The starting design is an antibody Fv set against an IPT/TIG domain-containing protein from Myxococcales, with loops from both its heavy chain (HC) and light chain (LC) reaching the target.

Target sequence: MSSRGQGRGHRGVRALMLGLALQGCAAEHPLSLSPPRGGQIGGQAVRIEGEGFTSHGPVSVYFGVRAAKAVVIHSPWLITVLTPQTEEPNTVDVRLRFGDGTEQVLEQAFTYDAQPGIVLRPEIGS

Starting design: VH: QVQLVQSGAEVVKPGASVKVSCKASGYTFTRFRIHWVRQAPGQGLEWIGSIWPSDGDTNYAQKFQGRATLTVDTSISTAYMELSRLRSDDTAVYYCTRELFPGGYDFDVWGKGTTVTVSS VL: DIVMTQTPLSLSVTPGQPASISCKSSQSLLFDDGFSYLSWYLQKPGQSPQSLIYKDSNRASGVPDRFSGSGSGTDFTLKISRVEAEDVGVYYCGQFLTTPYTFGSGTKVEIK

This is the structural model for those sequences.
Amino acid sequence: MSSRGQGRGHRGVRALMLGLALQGCAAEHPLSLSPPRGGQIGGQAVRIEGEGFTSHGPVSVYFGVRAAKAVVIHSPWLITVLTPQTEEPNTVDVRLRFGDGTEQVLEQAFTYDAQPGIVLRPEIGS
Amino acid sequence: QVQLVQSGAEVVKPGASVKVSCKASGYTFTRFRIHWVRQAPGQGLEWIGSIWPSDGDTNYAQKFQGRATLTVDTSISTAYMELSRLRSDDTAVYYCTRELFPGGYDFDVWGKGTTVTVSS
Amino acid sequence: DIVMTQTPLSLSVTPGQPASISCKSSQSLLFDDGFSYLSWYLQKPGQSPQSLIYKDSNRASGVPDRFSGSGSGTDFTLKISRVEAEDVGVYYCGQFLTTPYTFGSGTKVEIK
Repeated sequence: MSSRGQGRGHRGVRALMLGLALQGCAAEHPLSLSPPRGGQIGGQAVRIEGEGFTSHGPVSVYFGVRAAKAVVIHSPWLITVLTPQTEEPNTVDVRLRFGDGTEQVLEQAFTYDAQPGIVLRPEIGS
Repeated sequence: QVQLVQSGAEVVKPGASVKVSCKASGYTFTRFRIHWVRQAPGQGLEWIGSIWPSDGDTNYAQKFQGRATLTVDTSISTAYMELSRLRSDDTAVYYCTRELFPGGYDFDVWGKGTTVTVSS
Repeated sequence: DIVMTQTPLSLSVTPGQPASISCKSSQSLLFDDGFSYLSWYLQKPGQSPQSLIYKDSNRASGVPDRFSGSGSGTDFTLKISRVEAEDVGVYYCGQFLTTPYTFGSGTKVEIK
């Protein structure tokens, strides 16, 4: 009796191949990020799903130019982070950089909303 | 108690293949990556590759690419390393070891090793 | 491949005295997170290797505090503040920044 061979261990085209990243291939765990937005203060938990997360050494995660905090590799397909603080509301690339020099990039994947919790002193009399 | 129990010593001829087993107990086999490391007589440690048991994902040192095959059987919590086209310089003790966490880079549990002797 | 060079190749130590082992890598092991991905292992006579230090200076579970790791980038040191009879064996450094993971040739520590 053959064992079941489907649904396991598929190694689709890896997002780590430059120029082949997320396009035109059926990955088992497409590169994605949730939630796709949060506040400028940072500290928000974000899940990053993909492939090959345990095969390239340690990882750092960047939201734009700023490094995420509390980066944890849970499995070959799951990383969690806490978002970094930013000074501007904008949409940024989220970049995974691995110890072996490979990268995976989620282009324009995270949107920083303005933080309305502090009322900045308005310039009166403009 | 967490253990990795390896198969017994093997004596094989050049050109043959060998398959070493590594049975895990005392923990959830699919949650921890397994690595294979060898040690030739009087020499240091050499990393062969790794396998993630939950989906069979593997990574090999280039030196062993095409000759080493890492597999698992999760139903019996066992990892296997097969090395083909053996040469005399493949004579070594072959260890399996567990990585403490994915990305933890600490091999916390080692098997006792399987001696493979390649002799004509 | 990253080459790991250990010195000395062997060391005879009077019990109770300190010991120091050097490990140098051919490339920086420092990663973006501020850690150097260098580990130390002890292989006692007739045994499998056992973890001592990971990520440069983190002591593995159950390892006595007389063992400490230090260094950064390419130069690393394992120190044993007071060598005991149970510390006899061969010490290996290993790098885990990039595959293939590679190890030093070992330093044999003996008691005189």

Numbering is sequential along each chain, and residues without an HC or LC label belong to the target. HC R33, HC D57 and HC N59 hydrogen-bond to the target loop at T54 and S55, while HC W52 rests on S75 and P76. LC F31, LC Y37, LC L97 and HC Y105 gather around P58, and LC D32 forms a salt bridge with R97.

All structures and binding outcomes here are computed, and none has been checked by experiment. Each trial makes its swaps in the parent sequence, meaning the best design so far.

## Trial 1

Problem: What happens when HC D55N is combined with LC Y37L?

Solution: The pair is expected to reduce affinity sharply. In the parent sequence, HC D55 only grazes target W77, while the LC Y37 ring lies against P58. The variant cannot be placed reliably, so the effect of removing a charge cannot be separated from that of removing a ring.

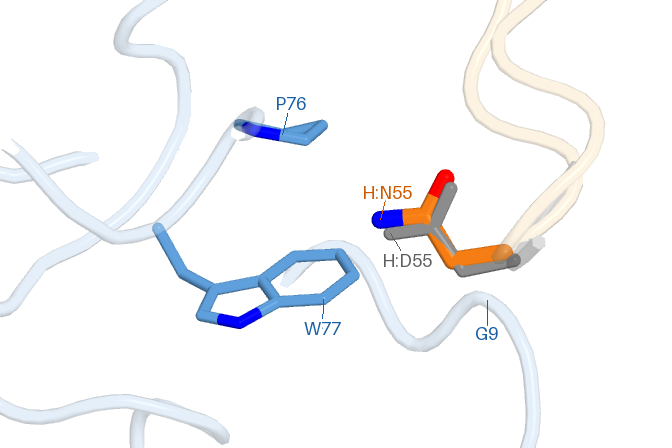
HC D55N is overlaid on the parent pose near target G9, P76 and W77, with the old side chain gray, the new one orange and the target's residues blue. Each close-up shows one of several predicted models, with close polar atoms joined by dashes; the text goes by what most predictions agree on, which may be fewer bonds.

## Trial 2

Problem: How does the design fare with HC N59Y and HC P102Q?

Solution: By the model, it is far less likely to bind. HC N59 had hydrogen-bonded to the backbone of target S55, and HC P102 had rested on H74. No dependable pose emerges. Tyrosine may crowd CDR-H2, or losing proline may loosen CDR-H3.

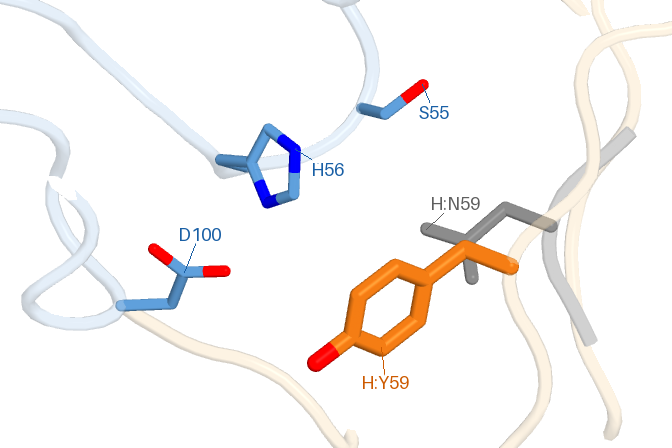
HC N59Y is shown with target S55, H56 and D100.

## Trial 3

Problem: What does LC L97Y do in CDR-L3?

Solution: A large drop in affinity is expected. The leucine sits against target P58 and G99, a compact surface suited to an aliphatic side chain. A longer, rigid tyrosine may not fit there, though the variant's placement is too uncertain to show this.

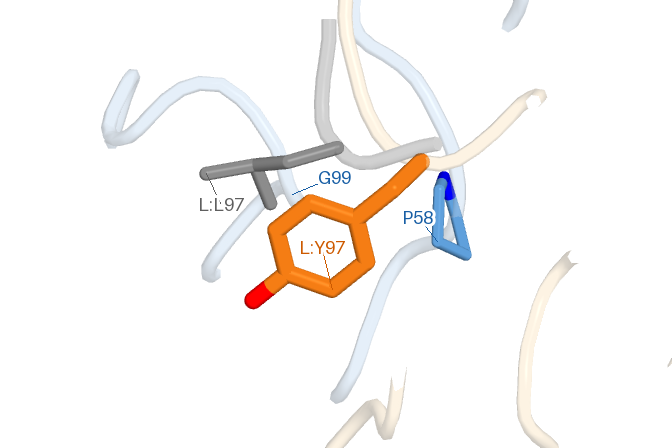
LC L97Y appears beside target P58 and G99.

## Trial 4

Problem: What follows from HC N59S together with LC Y101F?

Solution: Binding becomes much less likely in the model, which finds no trustworthy pose. Serine shortens the side chain that reached the backbone of target S55. Phenylalanine removes the hydroxyl from LC Y101, a residue that just brushed G57. Either modest change could be responsible.

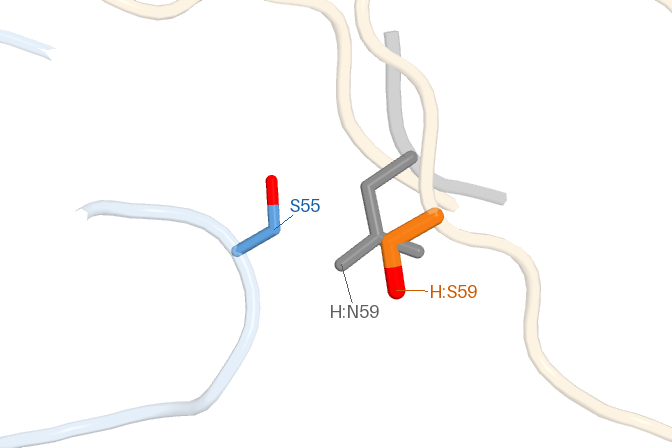
HC N59S is drawn with target S55.

## Trial 5

Problem: How do HC D57E and LC T98G affect the interface?

Solution: They are expected to enhance affinity greatly, and both enter the parent sequence. HC E57, one methylene longer than aspartate, keeps the hydrogen bond to target S55 and also reaches P76. LC G98 gives up most of the threonine's contact with D100.

Nearby, HC R33 bonds to the side chain of T54 instead of its backbone, and HC P102 moves from H74 to I73. Added reach and a more adaptable CDR-L3 are both plausible causes, and neither swap can be credited alone.

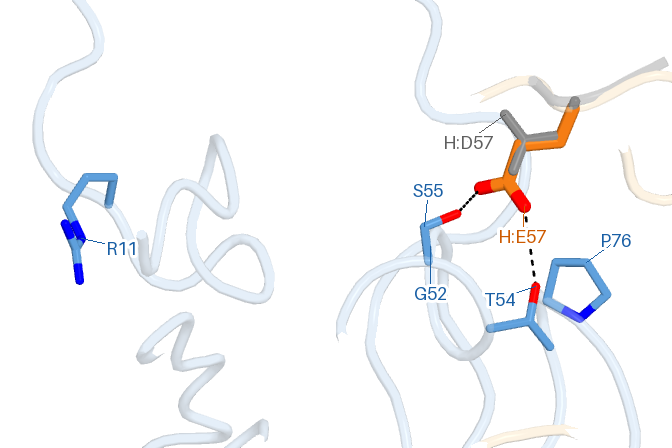
HC D57E is shown among target R11, G52, T54, S55 and P76.

## Trial 6

Problem: What is the effect of LC F96A?

Solution: The model makes this variant far less likely to bind. Both phenylalanine and alanine only skim target G57 and P58, and HC R33 even gains a bond to the T54 backbone, so the contacts do not explain the result. The ring may support the shape of the binder's own loops.

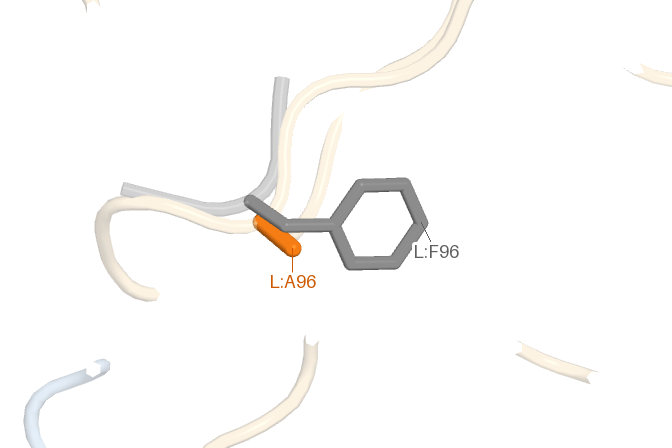
LC F96A is shown with no target residue close enough to draw.

## Trial 7

Problem: How does LC D32V in CDR-L1 compare with the parent sequence?

Solution: It is expected to reduce affinity severely. The aspartate lies against target S60 and R97, hydrogen-bonds to Y62 and pairs its charge with R97. Valine keeps only faint contact with S60 and Y62. This polar patch appears to need a partner that can accept hydrogen bonds and offset the arginine.

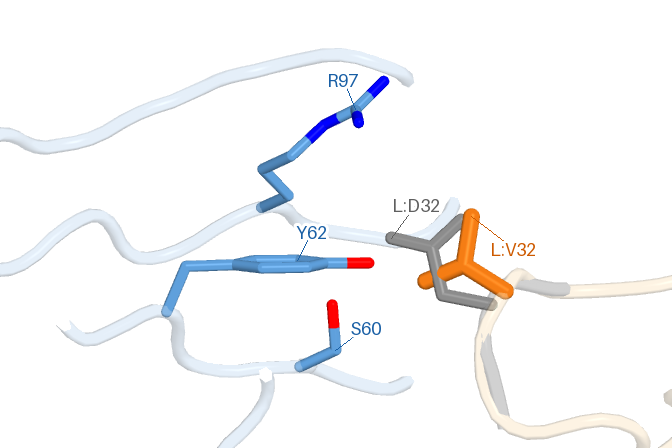
LC D32V appears with target S60, Y62 and R97.

## Trial 8

Problem: What results from HC G103P plus LC D32E?

Solution: Predicted affinity falls. LC E32 retains the links to target Y62 and R97 and adds a hydrogen bond to S60. HC P103 presses on T54, G57 and I73, where glycine made little contact, and HC F101 gains packing too.

However, HC W52 leaves S75 and HC P102 leaves I73. The new contacts may come at the cost of strain from either swap.

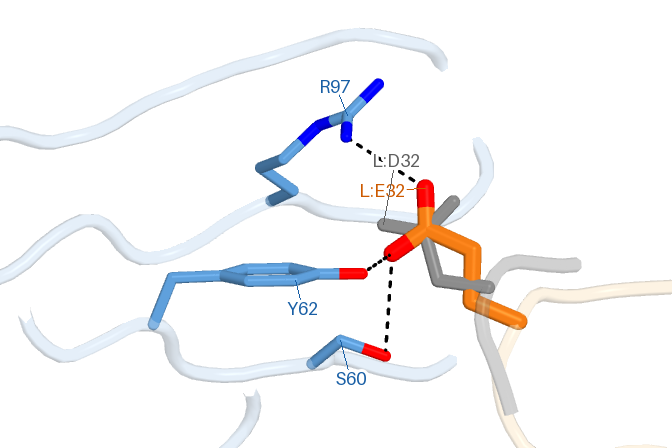
LC D32E is drawn beside target S60, Y62 and R97.

## Trial 9

Problem: Where do HC E57H and HC G103K take the design?

Solution: It becomes less likely to bind, by the model. HC H57 still hydrogen-bonds to target S55 but loses the glutamate's contact with P76, and HC K103 finds no lasting partner. The pose shifts, and HC P102 comes off I73. Lost packing or an unpaired positive charge could contribute.

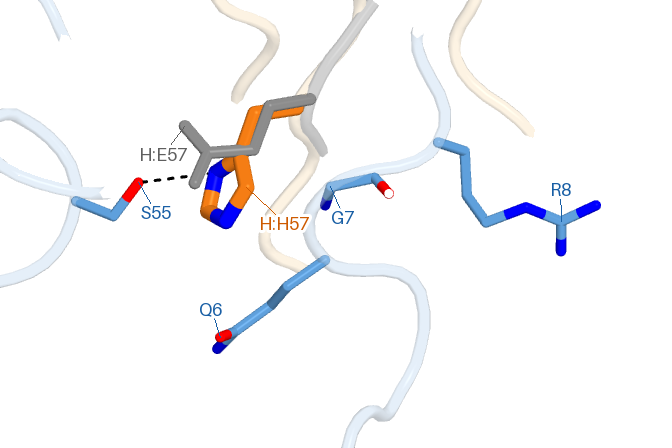
HC E57H is shown near target Q6, G7, R8 and S55, with the old binder overlaid on the new pose.

## Trial 10

Problem: What happens with HC R33A and LC L97Y together?

Solution: Much weaker binding is predicted. Alanine cannot make the arginine's hydrogen bonds to target T54 and S55. In a shifted pose, LC Y97 touches G99 and bonds to its backbone but no longer covers P58. Since LC L97Y already fares badly alone in trial 3, the cost of HC R33A is unclear.

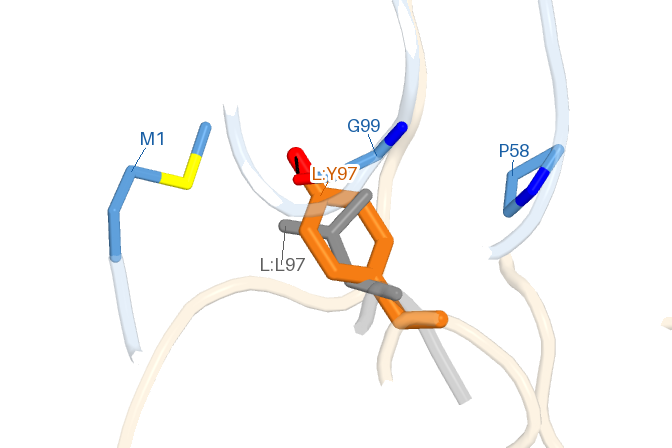
LC L97Y appears with target M1, P58 and G99.

## Trial 11

Problem: How does the model respond to HC G103R and LC L97E?

Solution: It rates binding as far less likely and settles on no reliable pose. HC G103 had lain lightly against target G57, P58 and I73, and LC L97 had covered P58 and G99. Both swaps bring charge to largely nonpolar surfaces, which probably offer little return for shedding water.

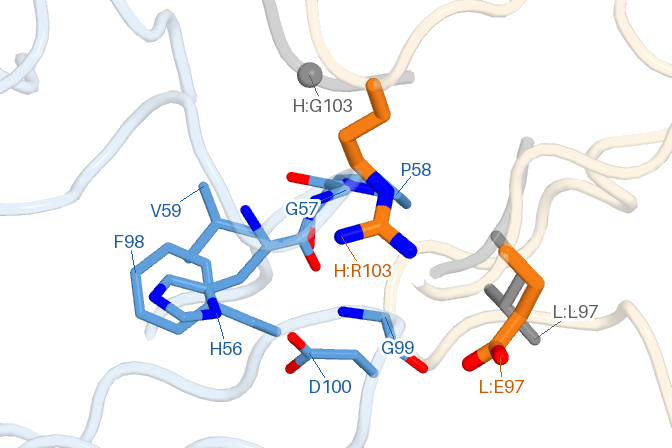
LC L97E and HC G103R are overlaid on the parent pose near target H56, G57, P58, V59, F98, G99 and D100.

## Trial 12

Problem: What does LC T99L change?

Solution: This swap is expected to reduce affinity. The threonine only brushes target S55 and D100, whereas leucine settles against S55. The pose moves, HC N59 trades the S55 backbone for its side chain, and HC P102 loses I73. The extra bulk seems to displace its neighbors.

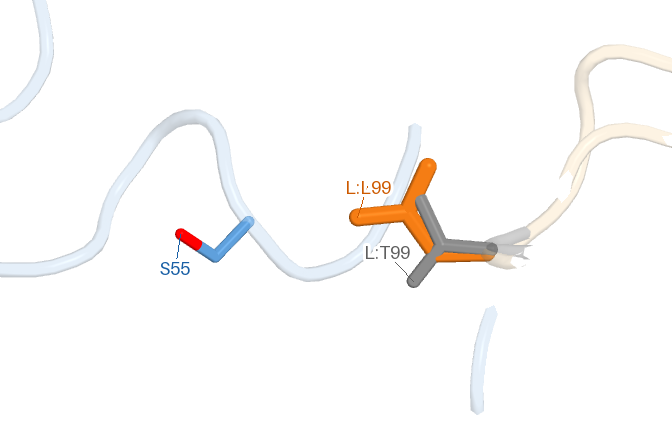
LC T99L is shown at target S55, with the old binder overlaid on the new pose.

## Trial 13

Problem: What comes of pairing HC G104A with LC F31S?

Solution: Expected affinity drops steeply, and the variant has no clear placement. LC F31 had spread across target P58, V59, S60, F98 and G99, a surface far too broad for serine to cover. That loss is a plausible cause, but HC G104A also adds a methyl group near G57 and P58.

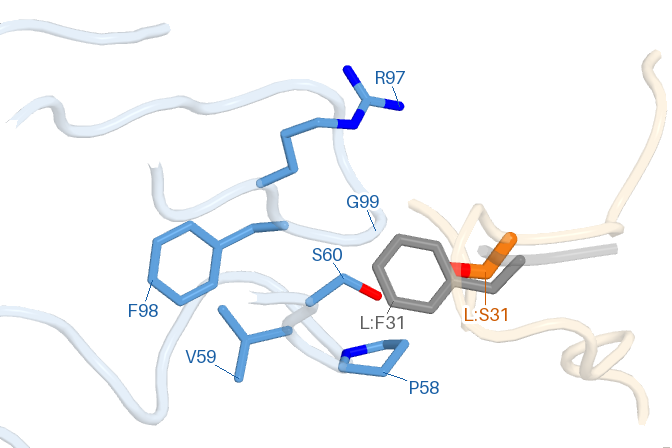
LC F31S is overlaid on the parent pose among target P58, V59, S60, R97, F98 and G99.

## Trial 14

Problem: How does HC N59P in CDR-H2 fare?

Solution: It is expected to enhance affinity and joins the parent sequence. Proline gives up the hydrogen bond to the backbone of target S55 and rests against that residue instead. HC W52 gains contact with W77, HC E57 reaches G52, and HC R33 adds a bond to the T54 backbone. Proline's restricted backbone may hold CDR-H2 in a shape that seats these neighbors better.

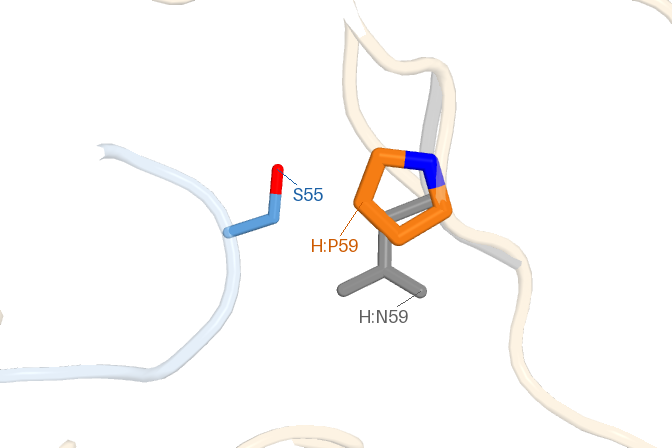
HC N59P is drawn beside target S55.

## Trial 15

Problem: What is the outcome of LC L97S?

Solution: The design is much less likely to bind, according to the model. LC S97 forms a backbone-to-backbone hydrogen bond with target D100 but loses the leucine's packing against P58 and G99. The new bond apparently cannot replace that nonpolar fit.

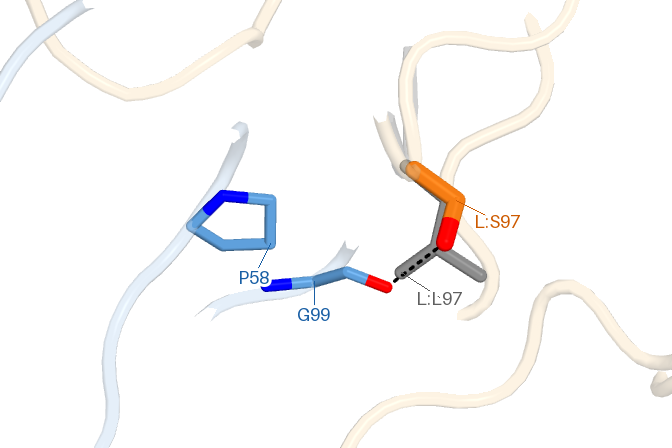
LC L97S is shown with target P58 and G99.

## Trial 16

Problem: What does HC R33N do in CDR-H1?

Solution: Predicted affinity is essentially unchanged, and the parent sequence keeps arginine. Arginine lies against target T54 and bonds to both its side chain and its backbone, while asparagine keeps only the backbone bond. Elsewhere, LC D32 gains packing with R97 and HC E57 loses packing with S55. A long, charged side chain seems dispensable here.

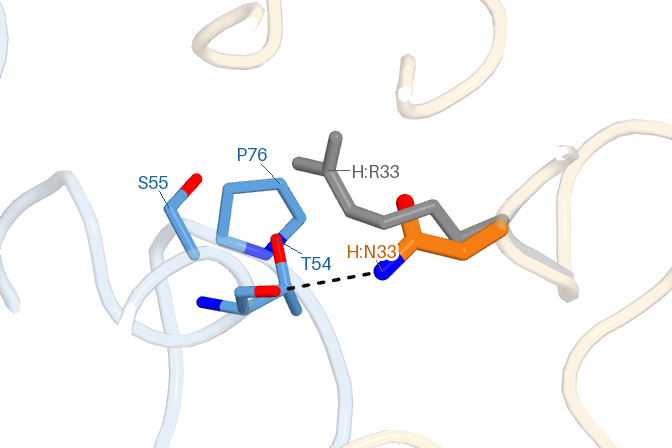
HC R33N appears near target T54, S55 and P76.

## Trial 17

Problem: What happens when LC Y37L is made alone?

Solution: A large reduction in affinity is expected, with no reliable pose. The tyrosine lies against target P58, and a flat aromatic face probably suits the proline ring better than branched leucine does. This swap could therefore account for trial 1, although the effect of HC D55N remains unknown.

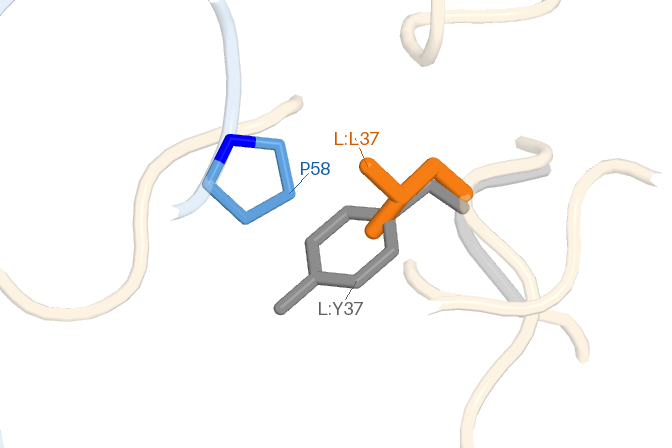
LC Y37L is overlaid on the parent pose beside target P58.

## The final design

The best design carries HC D57E, HC N59P and LC T98G. Its interface is predicted with confidence, and by the model it is far more likely to bind than the starting design.

Final sequence: VH: QVQLVQSGAEVVKPGASVKVSCKASGYTFTRFRIHWVRQAPGQGLEWIGSIWPSDGETPYAQKFQGRATLTVDTSISTAYMELSRLRSDDTAVYYCTRELFPGGYDFDVWGKGTTVTVSS VL: DIVMTQTPLSLSVTPGQPASISCKSSQSLLFDDGFSYLSWYLQKPGQSPQSLIYKDSNRASGVPDRFSGSGSGTDFTLKISRVEAEDVGVYYCGQFLGTPYTFGSGTKVEIK

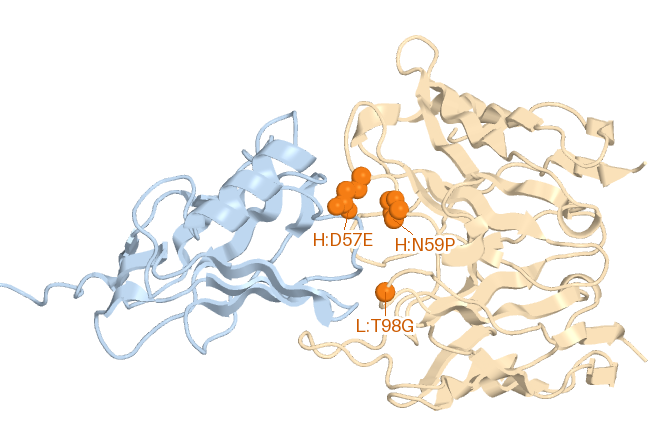
The whole final complex shows the target in pale blue and the binder in pale orange, with side chains that differ from the start as orange spheres.

## What this target wants

The predictions favor close nonpolar packing around target P58, with aromatic rings at LC 31 and LC 37 and leucine at LC 97. Beside this cluster, they favor aspartate at LC 32, facing Y62 and R97. LC F96 is worth keeping despite its slight direct contact.

Around target T54, S55 and P76, the preferred design has tryptophan at HC 52, proline at HC 59 and a hydrogen-bonding side chain at HC 33, where arginine and asparagine serve about equally. Glutamate at HC 57 and glycine at LC 98 are favored as a pair.

The predictions argue against a bulkier or polar residue at LC 97, losing the ring at LC 37 or LC 96, a hydrophobic replacement at LC 32 and added bulk at LC 99. Glycine is the safer choice at HC 103 and HC 104, though both positions are tested only alongside other swaps.